Researcher: The binder covers a patch of helices, strands and loops, hydrophobic with polar edges, on an Actinomycetota GyrI-like small molecule binding domain-containing protein.

The target is: MKMRPLEPPEDIQKMAESGGAGIKTVPAREVAYLVHKGPHSGLQDSFLKLMRWISENGYELMGPGEAVFHNDTITVKSEDDLITELRFPVRKKE

The starting minibinder, 94 residues long, is: MSREQIMEMVRAFIYMKADARFYERTKGRDLSEEEKEEEMEKLEEEMEEVWEEGEEAVEELAEEKGEDPEDAEFTEDDLEEVVDDVEAFWDSLP

Computed backbone of the complex, before any changes:
């Protein structure tokens, strides 16, 4: 059985096709997060709180991150019950 | 923070709000994939406009400090002011 992964990233596929098998350790990525409860109009305040936390704890922002919408307005009775998780990749700066 | 750092945070804010605005524009609608792509394209055009507004806001803050934007130092209060301006500008778009 061949050890090549199916549909890998191009650089990984090149390494597999050159006949090398190996084990590679990928570094763990840290994510700063904050769970926002309430209307999406309030996300600005939560964003600012998270950016302040990142700076105060010696981290630096590494990219735009993502917002995860855990429920929707069809299933909740009020926008006050919306749950949105903000996630931003960070790196300790020191 | 440097100009590069505050602009990275502004960009992260814009992407976060874009996700929320896309969710709000599409929730509860039975949209085809083509219709969703049209909404995303409109949103991407808006993101370019608000990005330019953010750049101008940062430059104006540097001028108020009497500093060259490329050498200026920005605070967390400056970030709040810029994201407030970006959000208000975004709401004013047709």
């Amino acid at each position: 059985m061949k050890m090549r992964p199916l549909e890998p990233p191009e650089d990984i596929q090149k390494m597999a096709e050159s006949g090398g098998a190996g084990i590679k350790t990928v570094p763990a990525r840290e994510v700063a997060y904050l769970v926002h409860k309430g209307p999406h109009s309030g996300l600005q305040d939560s964003f600012l709180k998270l950016m302040r936390w990142i700076s105060e704890n010696g981290y630096e922002l590494m990219g735009p991150g993502e917002a995860v919408f855990h429920n929707d307005t069809i299933t909740v009775k009020s926008e006050d019950d919306l749950i949105t998780e903000l996630r931003f990749p960070v790196r300790k700066k020191e | 923070m440097s100009r590069e750092q505050i602009m990275e945070m502004v960009r992260a804010f814009i992407y976060m709000k874009a996700d929320a605005r896309f969710y709000e524009r599409t929730k509860g609608r039975d949209l085809s994939e083509e219709e969703k792509e049209e909404e995303m394209e409109k949103l991407e055009e808006e993101m370019e406009e608000v990005w330019e507004e953010g750049e101008e806001a940062v430059e104006e803050l540097a001028e108020e400090k009497g500093e060259d934007p490329e050498d200026a130092e920005f605070t967390e209060d400056d970030l709040e002011e810029v994201v407030d301006d970006v959000e208000a500008f975004w709401d004013s778009l047709p």

Modeller: Every structure and outcome here is a computed prediction, not a measurement. Each round's swaps go into the best binder so far, the parent sequence, and are judged against it.

Researcher: Do Q5E and F13I impair binding?

Modeller: Yes, predicted binding is badly impaired. No reliable pose emerges. In the parent, Q5 only grazes target K93, while F13 rests on target Q44 and F47, so losing that ring is the likelier cause.

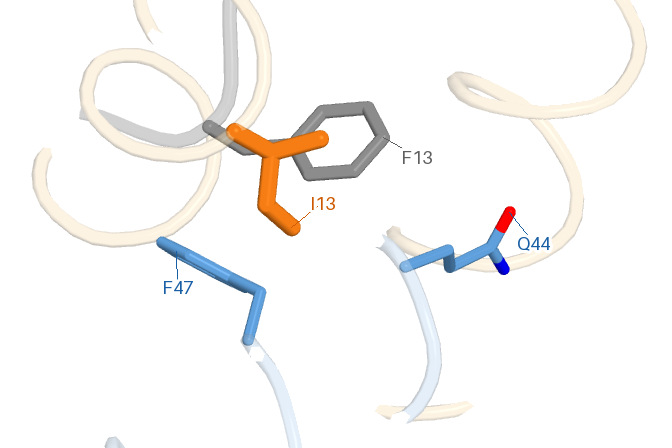
F13I overlaid on the parent's pose near target Q44 and F47, with the old side chain gray, the new orange and the target's residues blue. These views use one predicted model apiece and draw its polar contacts as dashes; some don't hold up in repeat predictions, and the text doesn't count them.

Researcher: Are M9W and R11I a help, a hindrance, or neither?

Modeller: Neither, by prediction, so the parent stays. Tryptophan keeps methionine's contacts with target M51 and L61 and adds F47 and I54, but binder A12 loses F47, perhaps an even trade. Position 11 hardly engages either way.

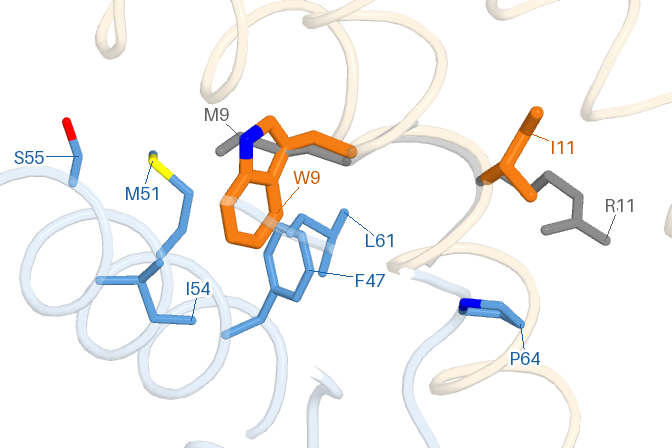
M9W and R11I near target F47, M51, I54, L61 and P64.

Researcher: Do D19V and E76Q compromise recognition?

Modeller: Yes, modelled recognition suffers. Valine still meets target F69, but neutral glutamine loses the salt bridge to target R52, and binder Y23 loses a hydrogen bond to target N71's backbone. Either loss could matter.

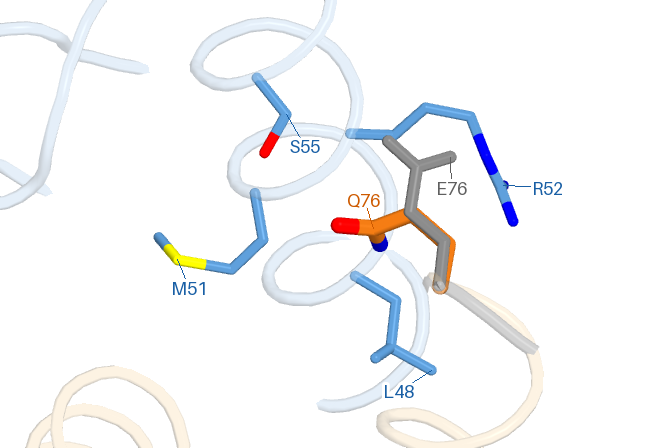
E76Q near target R52 and S55.

Researcher: Say we pair E76Q with E24S. Gain, loss, or no real change?

Modeller: No real change is predicted, and neither is kept. Serine drops the hydrogen bond to target H40. Glutamine bonds to target S55 while binder D77 takes over the bridge to target R52, which may compensate.

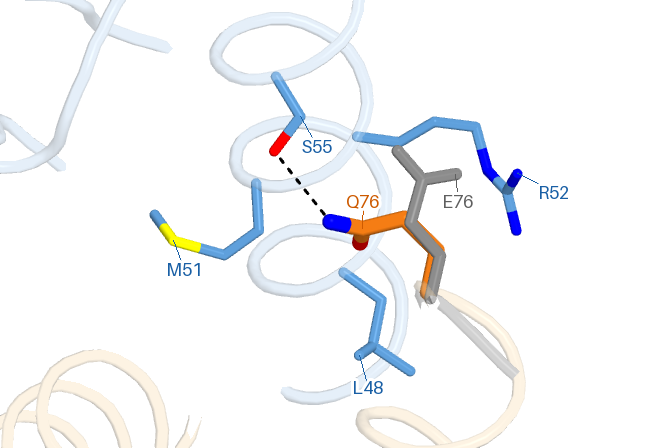
E76Q beside target M51, R52 and S55.

Researcher: Do A12D and E87R impair binding?

Modeller: Yes, binding is expected to weaken. Binder A12 nestles among target F47, P64 and F88; aspartate loses P64 and brings charge into a greasy spot, probably a cost. Arginine makes fuller contact with target Q44.

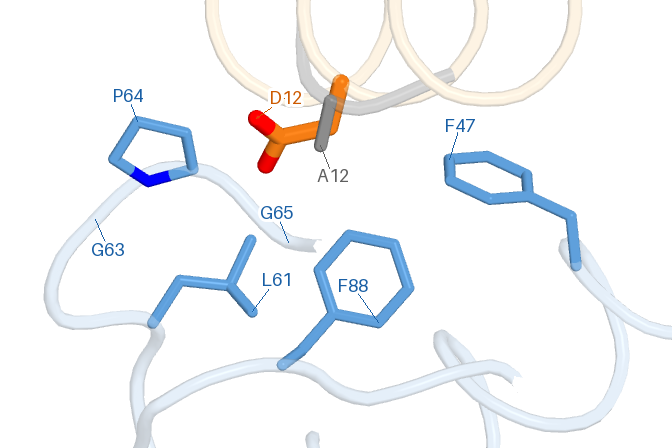
A12D among target F47, P64 and F88.

Researcher: Your verdict on R11W with M16A?

Modeller: A large predicted hindrance. Binder M16 reaches target L43, F47 and L86, whereas alanine only skims that pocket, probably leaving a hollow. Position 11 merely brushes target P64, before and after.

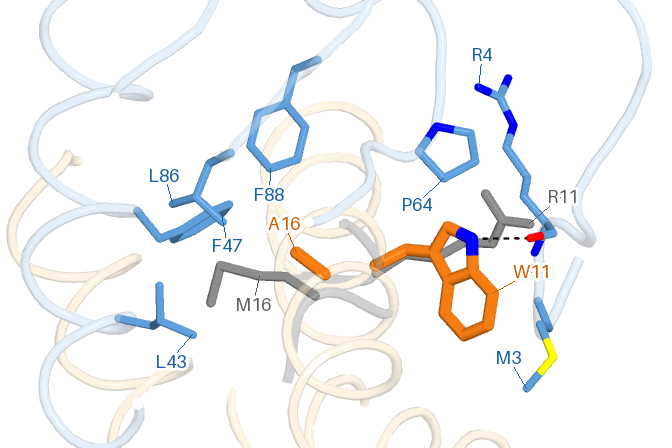
M16A and R11W near target L43, F47, P64 and L86.

Researcher: Do E24Y and E87H compromise recognition?

Modeller: Yes, severely, in the prediction. Tyrosine gives up the hydrogen bond to target H40 and finds no lasting partner, histidine settles against target Q44, and binder A12 loses target P64. These changes don't fully explain so large a drop.

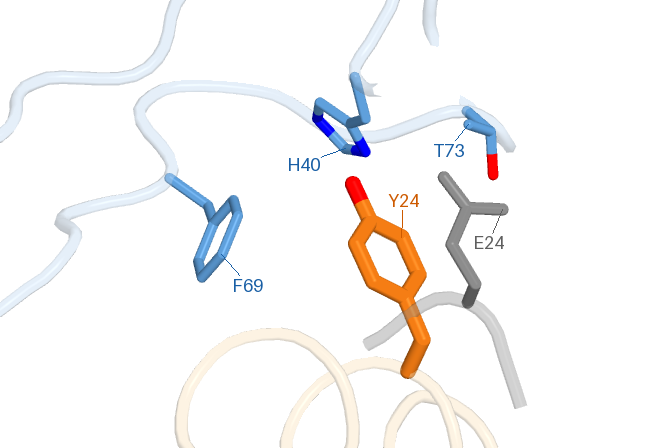
E24Y near target H40, F69 and T73.

Researcher: Say we introduce E24P and L79Y. Gain, loss, or no change?

Modeller: A large predicted loss, with no dependable pose. Proline may disrupt the binder's first helix where glutamate bonded to target H40, and tyrosine may not fit leucine's place against target L48 and M51.

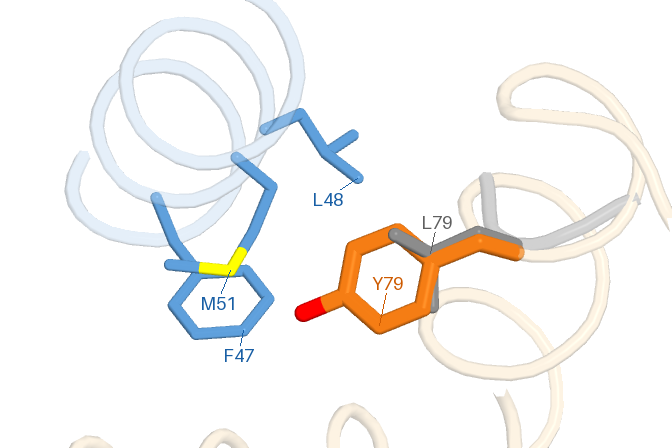
L79Y overlaid on the parent's pose near target F47, L48 and M51.

Researcher: Do E8R and Y15H impair binding?

Modeller: No, they improve predicted binding, and both enter the parent sequence. Where glutamate scarcely reached target L61, arginine lies against it and donates a hydrogen bond to its backbone; binder Q5 now bonds there too. Histidine keeps tyrosine's contact with target P64. Binder E76 trades its salt bridge for a bond to target S55. The backbone bonds plausibly explain the gain, though neither swap is isolated.

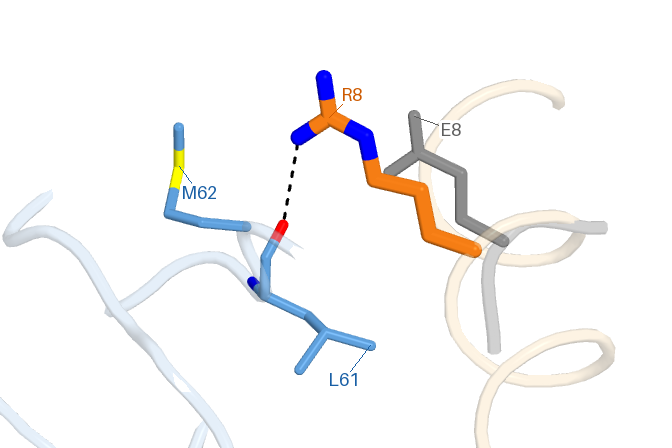
E8R beside target L61 and M62.

Researcher: Y23R with E76I: help, hindrance, or neither?

Modeller: A predicted help, and both are carried forward. Isoleucine replaces a hydrogen bond to target S55 with packing across M51, R52 and S55, while binder D77 bridges to R52. Arginine keeps target F69 but sheds tyrosine's contacts with H40, N71 and D72. Extra hydrophobic cover may be the benefit, but credit belongs to the pair.

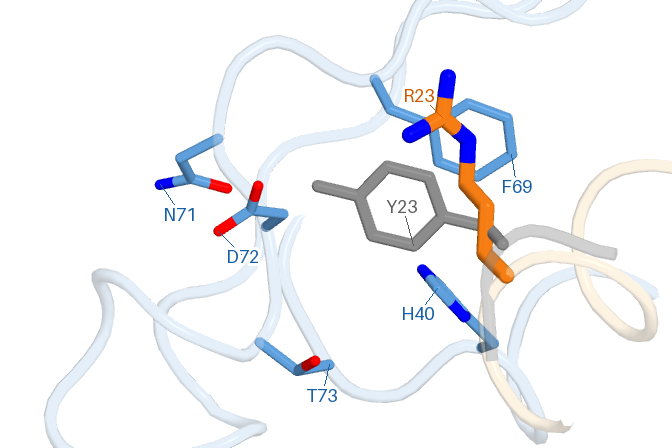
Y23R near target H40, F69, N71 and D72.

Researcher: Do A20V and K27E compromise recognition?

Modeller: No, modelled recognition is about the same, so the parent stands. Valine meets target H40 and F69, as alanine does. In the binder's loop, glutamate forfeits lysine's salt bridge to target E79 and approaches negative D72, perhaps offset by bonding to target T73 and touching I74.

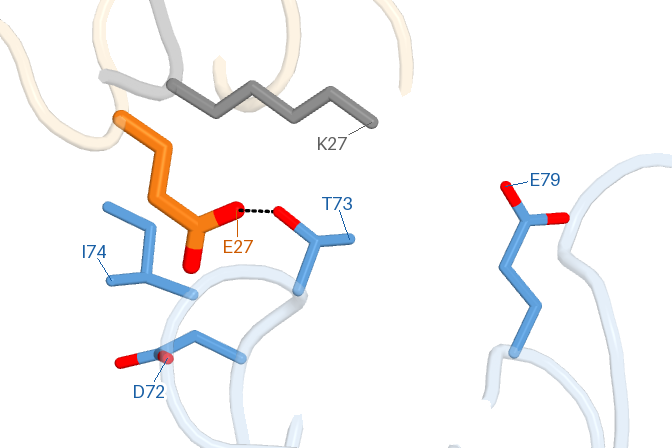
K27E near target D72, T73, I74 and E79.

Researcher: Suppose we make R8M and A12V. Gain, loss, or no change?

Modeller: A large computed loss. Methionine still touches target L61, but the backbone bonds from binder positions 5 and 8 vanish. Valine loses target F47, and its branched bulk may wedge the helix away.

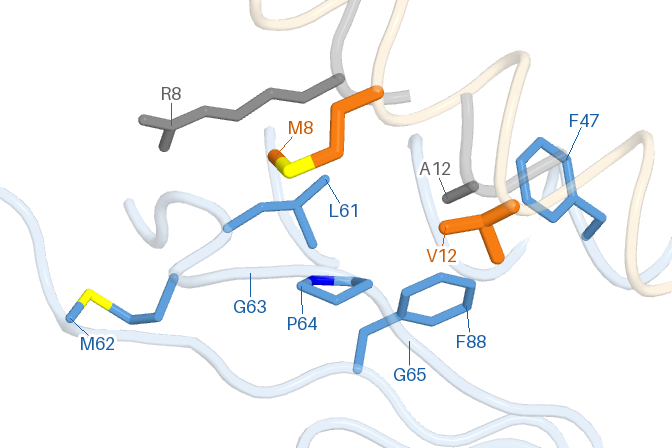
A12V and R8M near target F47, L61, P64 and F88.

Researcher: Do I14V and A20V impair binding?

Modeller: No, predicted binding is left intact, though neither is adopted. Position 14 has no stable target contact, and valine at 20 again preserves alanine's partners. Binder E24 and K27 lose their links to target H40 and E79, suggesting those are dispensable.

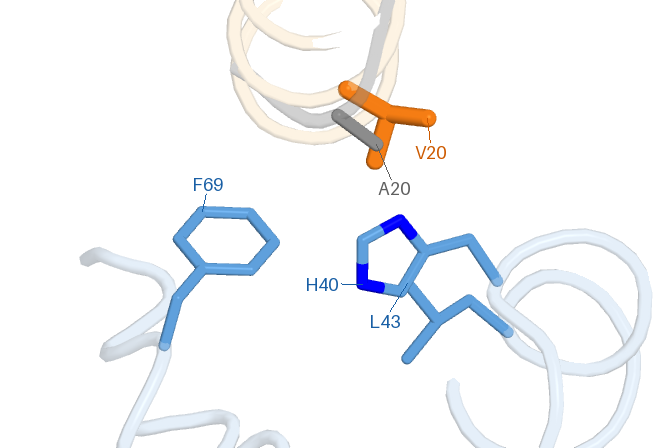
A20V near target H40, L43 and F69.

Researcher: What is your verdict on D19M with I76K?

Modeller: A hindrance, as modelled. Methionine adds target E66 and A67 to its F69 contact. Lysine, however, loses target M51 and puts positive charge beside target R52, whose bridge to binder D77 disappears. That probably outweighs the additions.

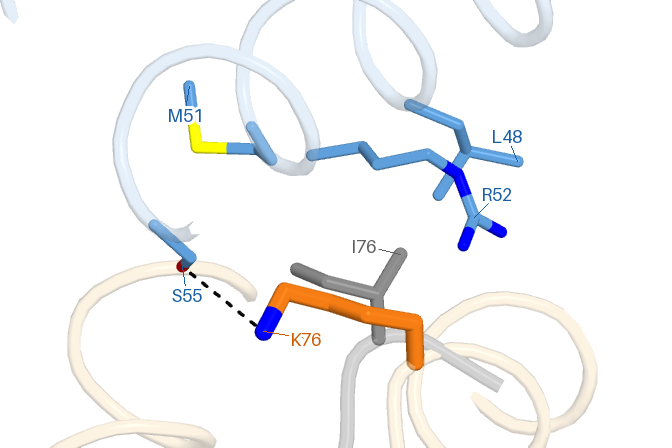
I76K near target M51, R52 and S55.

Researcher: Do Q5W and E24N compromise recognition?

Modeller: Yes, predicted recognition falls sharply. Tryptophan stays against target E60 but loses the bond to L61's backbone, and asparagine hardly reaches target H40. Since the H40 bond has been lost harmlessly before, position 5 is the stronger suspect.

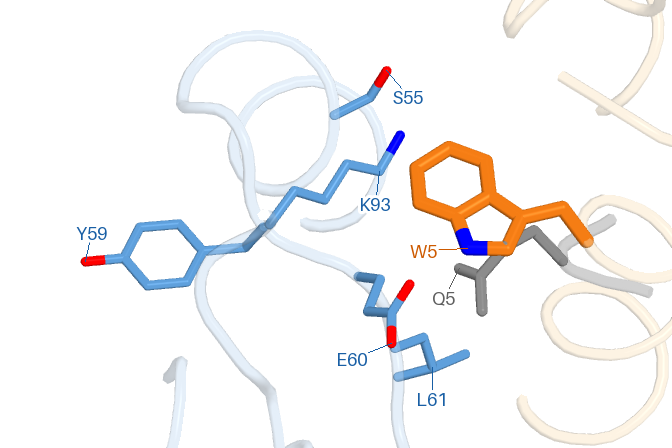
Q5W near target E60, L61 and K93.

Researcher: Say we build in M16F and E80K. Gain, loss, or no change?

Modeller: A large loss is expected. Phenylalanine keeps methionine's partners and adds target A67, but binder D19 and A20 come off target F69, as if the rigid ring props the helix up. Lysine retains target L48, though its reversed charge could contribute.

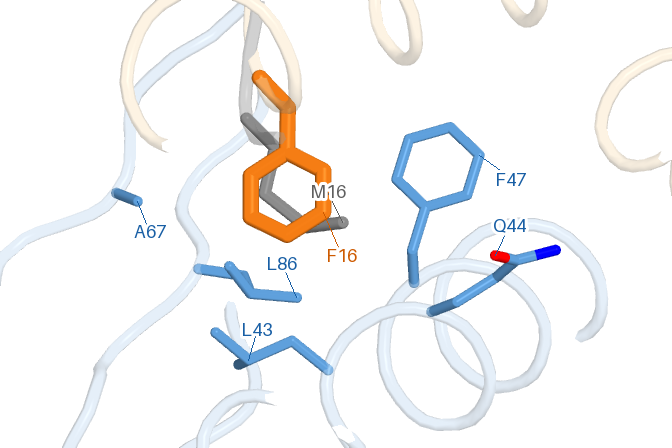
M16F among target L43, F47, A67 and L86.

Researcher: Do A12W and E80V impair binding?

Modeller: Yes, modelled binding is greatly impaired. Tryptophan exchanges target F47 for G63, and both hydrogen bonds to target L61 go, suggesting crowding. Valine keeps the contact with target L48.

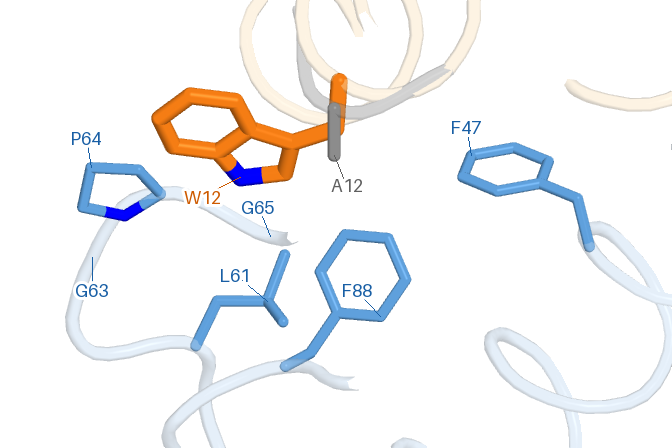
A12W near target F47, G63, P64 and F88.

Researcher: Which design comes out best?

Modeller: The one carrying E8R, Y15H, Y23R and E76I, predicted to be far better than the start, with a confidently modelled interface: MSREQIMRMVRAFIHMKADARFRERTKGRDLSEEEKEEEMEKLEEEMEEVWEEGEEAVEELAEEKGEDPEDAEFTIDDLEEVVDDVEAFWDSLP

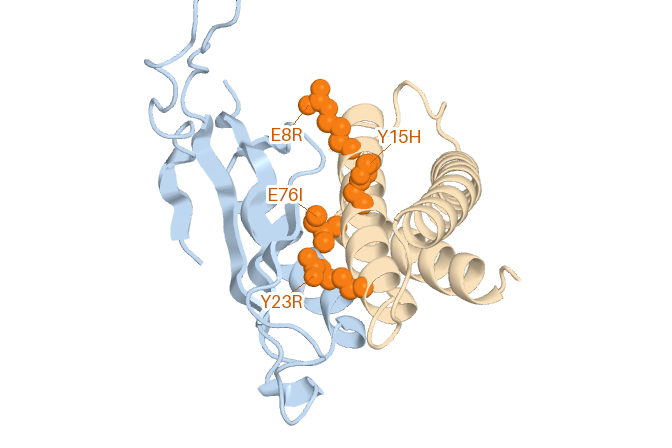
The final complex, with the target pale blue, the binder pale orange and side chains changed from the start as orange spheres.

Researcher: So what does this target want from a binder?

Modeller: Paired swaps leave individual roles inferred, but the predictions favor a first helix fitted closely around target F47: hydrophobic M9, tiny A12, aromatic F13 and long, flexible M16. Binder Q5 and R8 supply hydrogen bonds to target L61's backbone, H15 meets target P64, and D19, A20 and R23 cover target F69. On the binder's third helix, aliphatic I76, L79 and V83 cover target L48 and M51, with acidic D77 pairing with target R52.

Binder positions 14, 20 and 27 appear to tolerate some change. The predictions disfavor bulk or charge at 12, alanine or a rigid ring at 16, losing the ring at 13, lysine at 76, and giving up the backbone bonds from 5 and 8. Proline or tyrosine at 24 and tyrosine at 79 also look risky.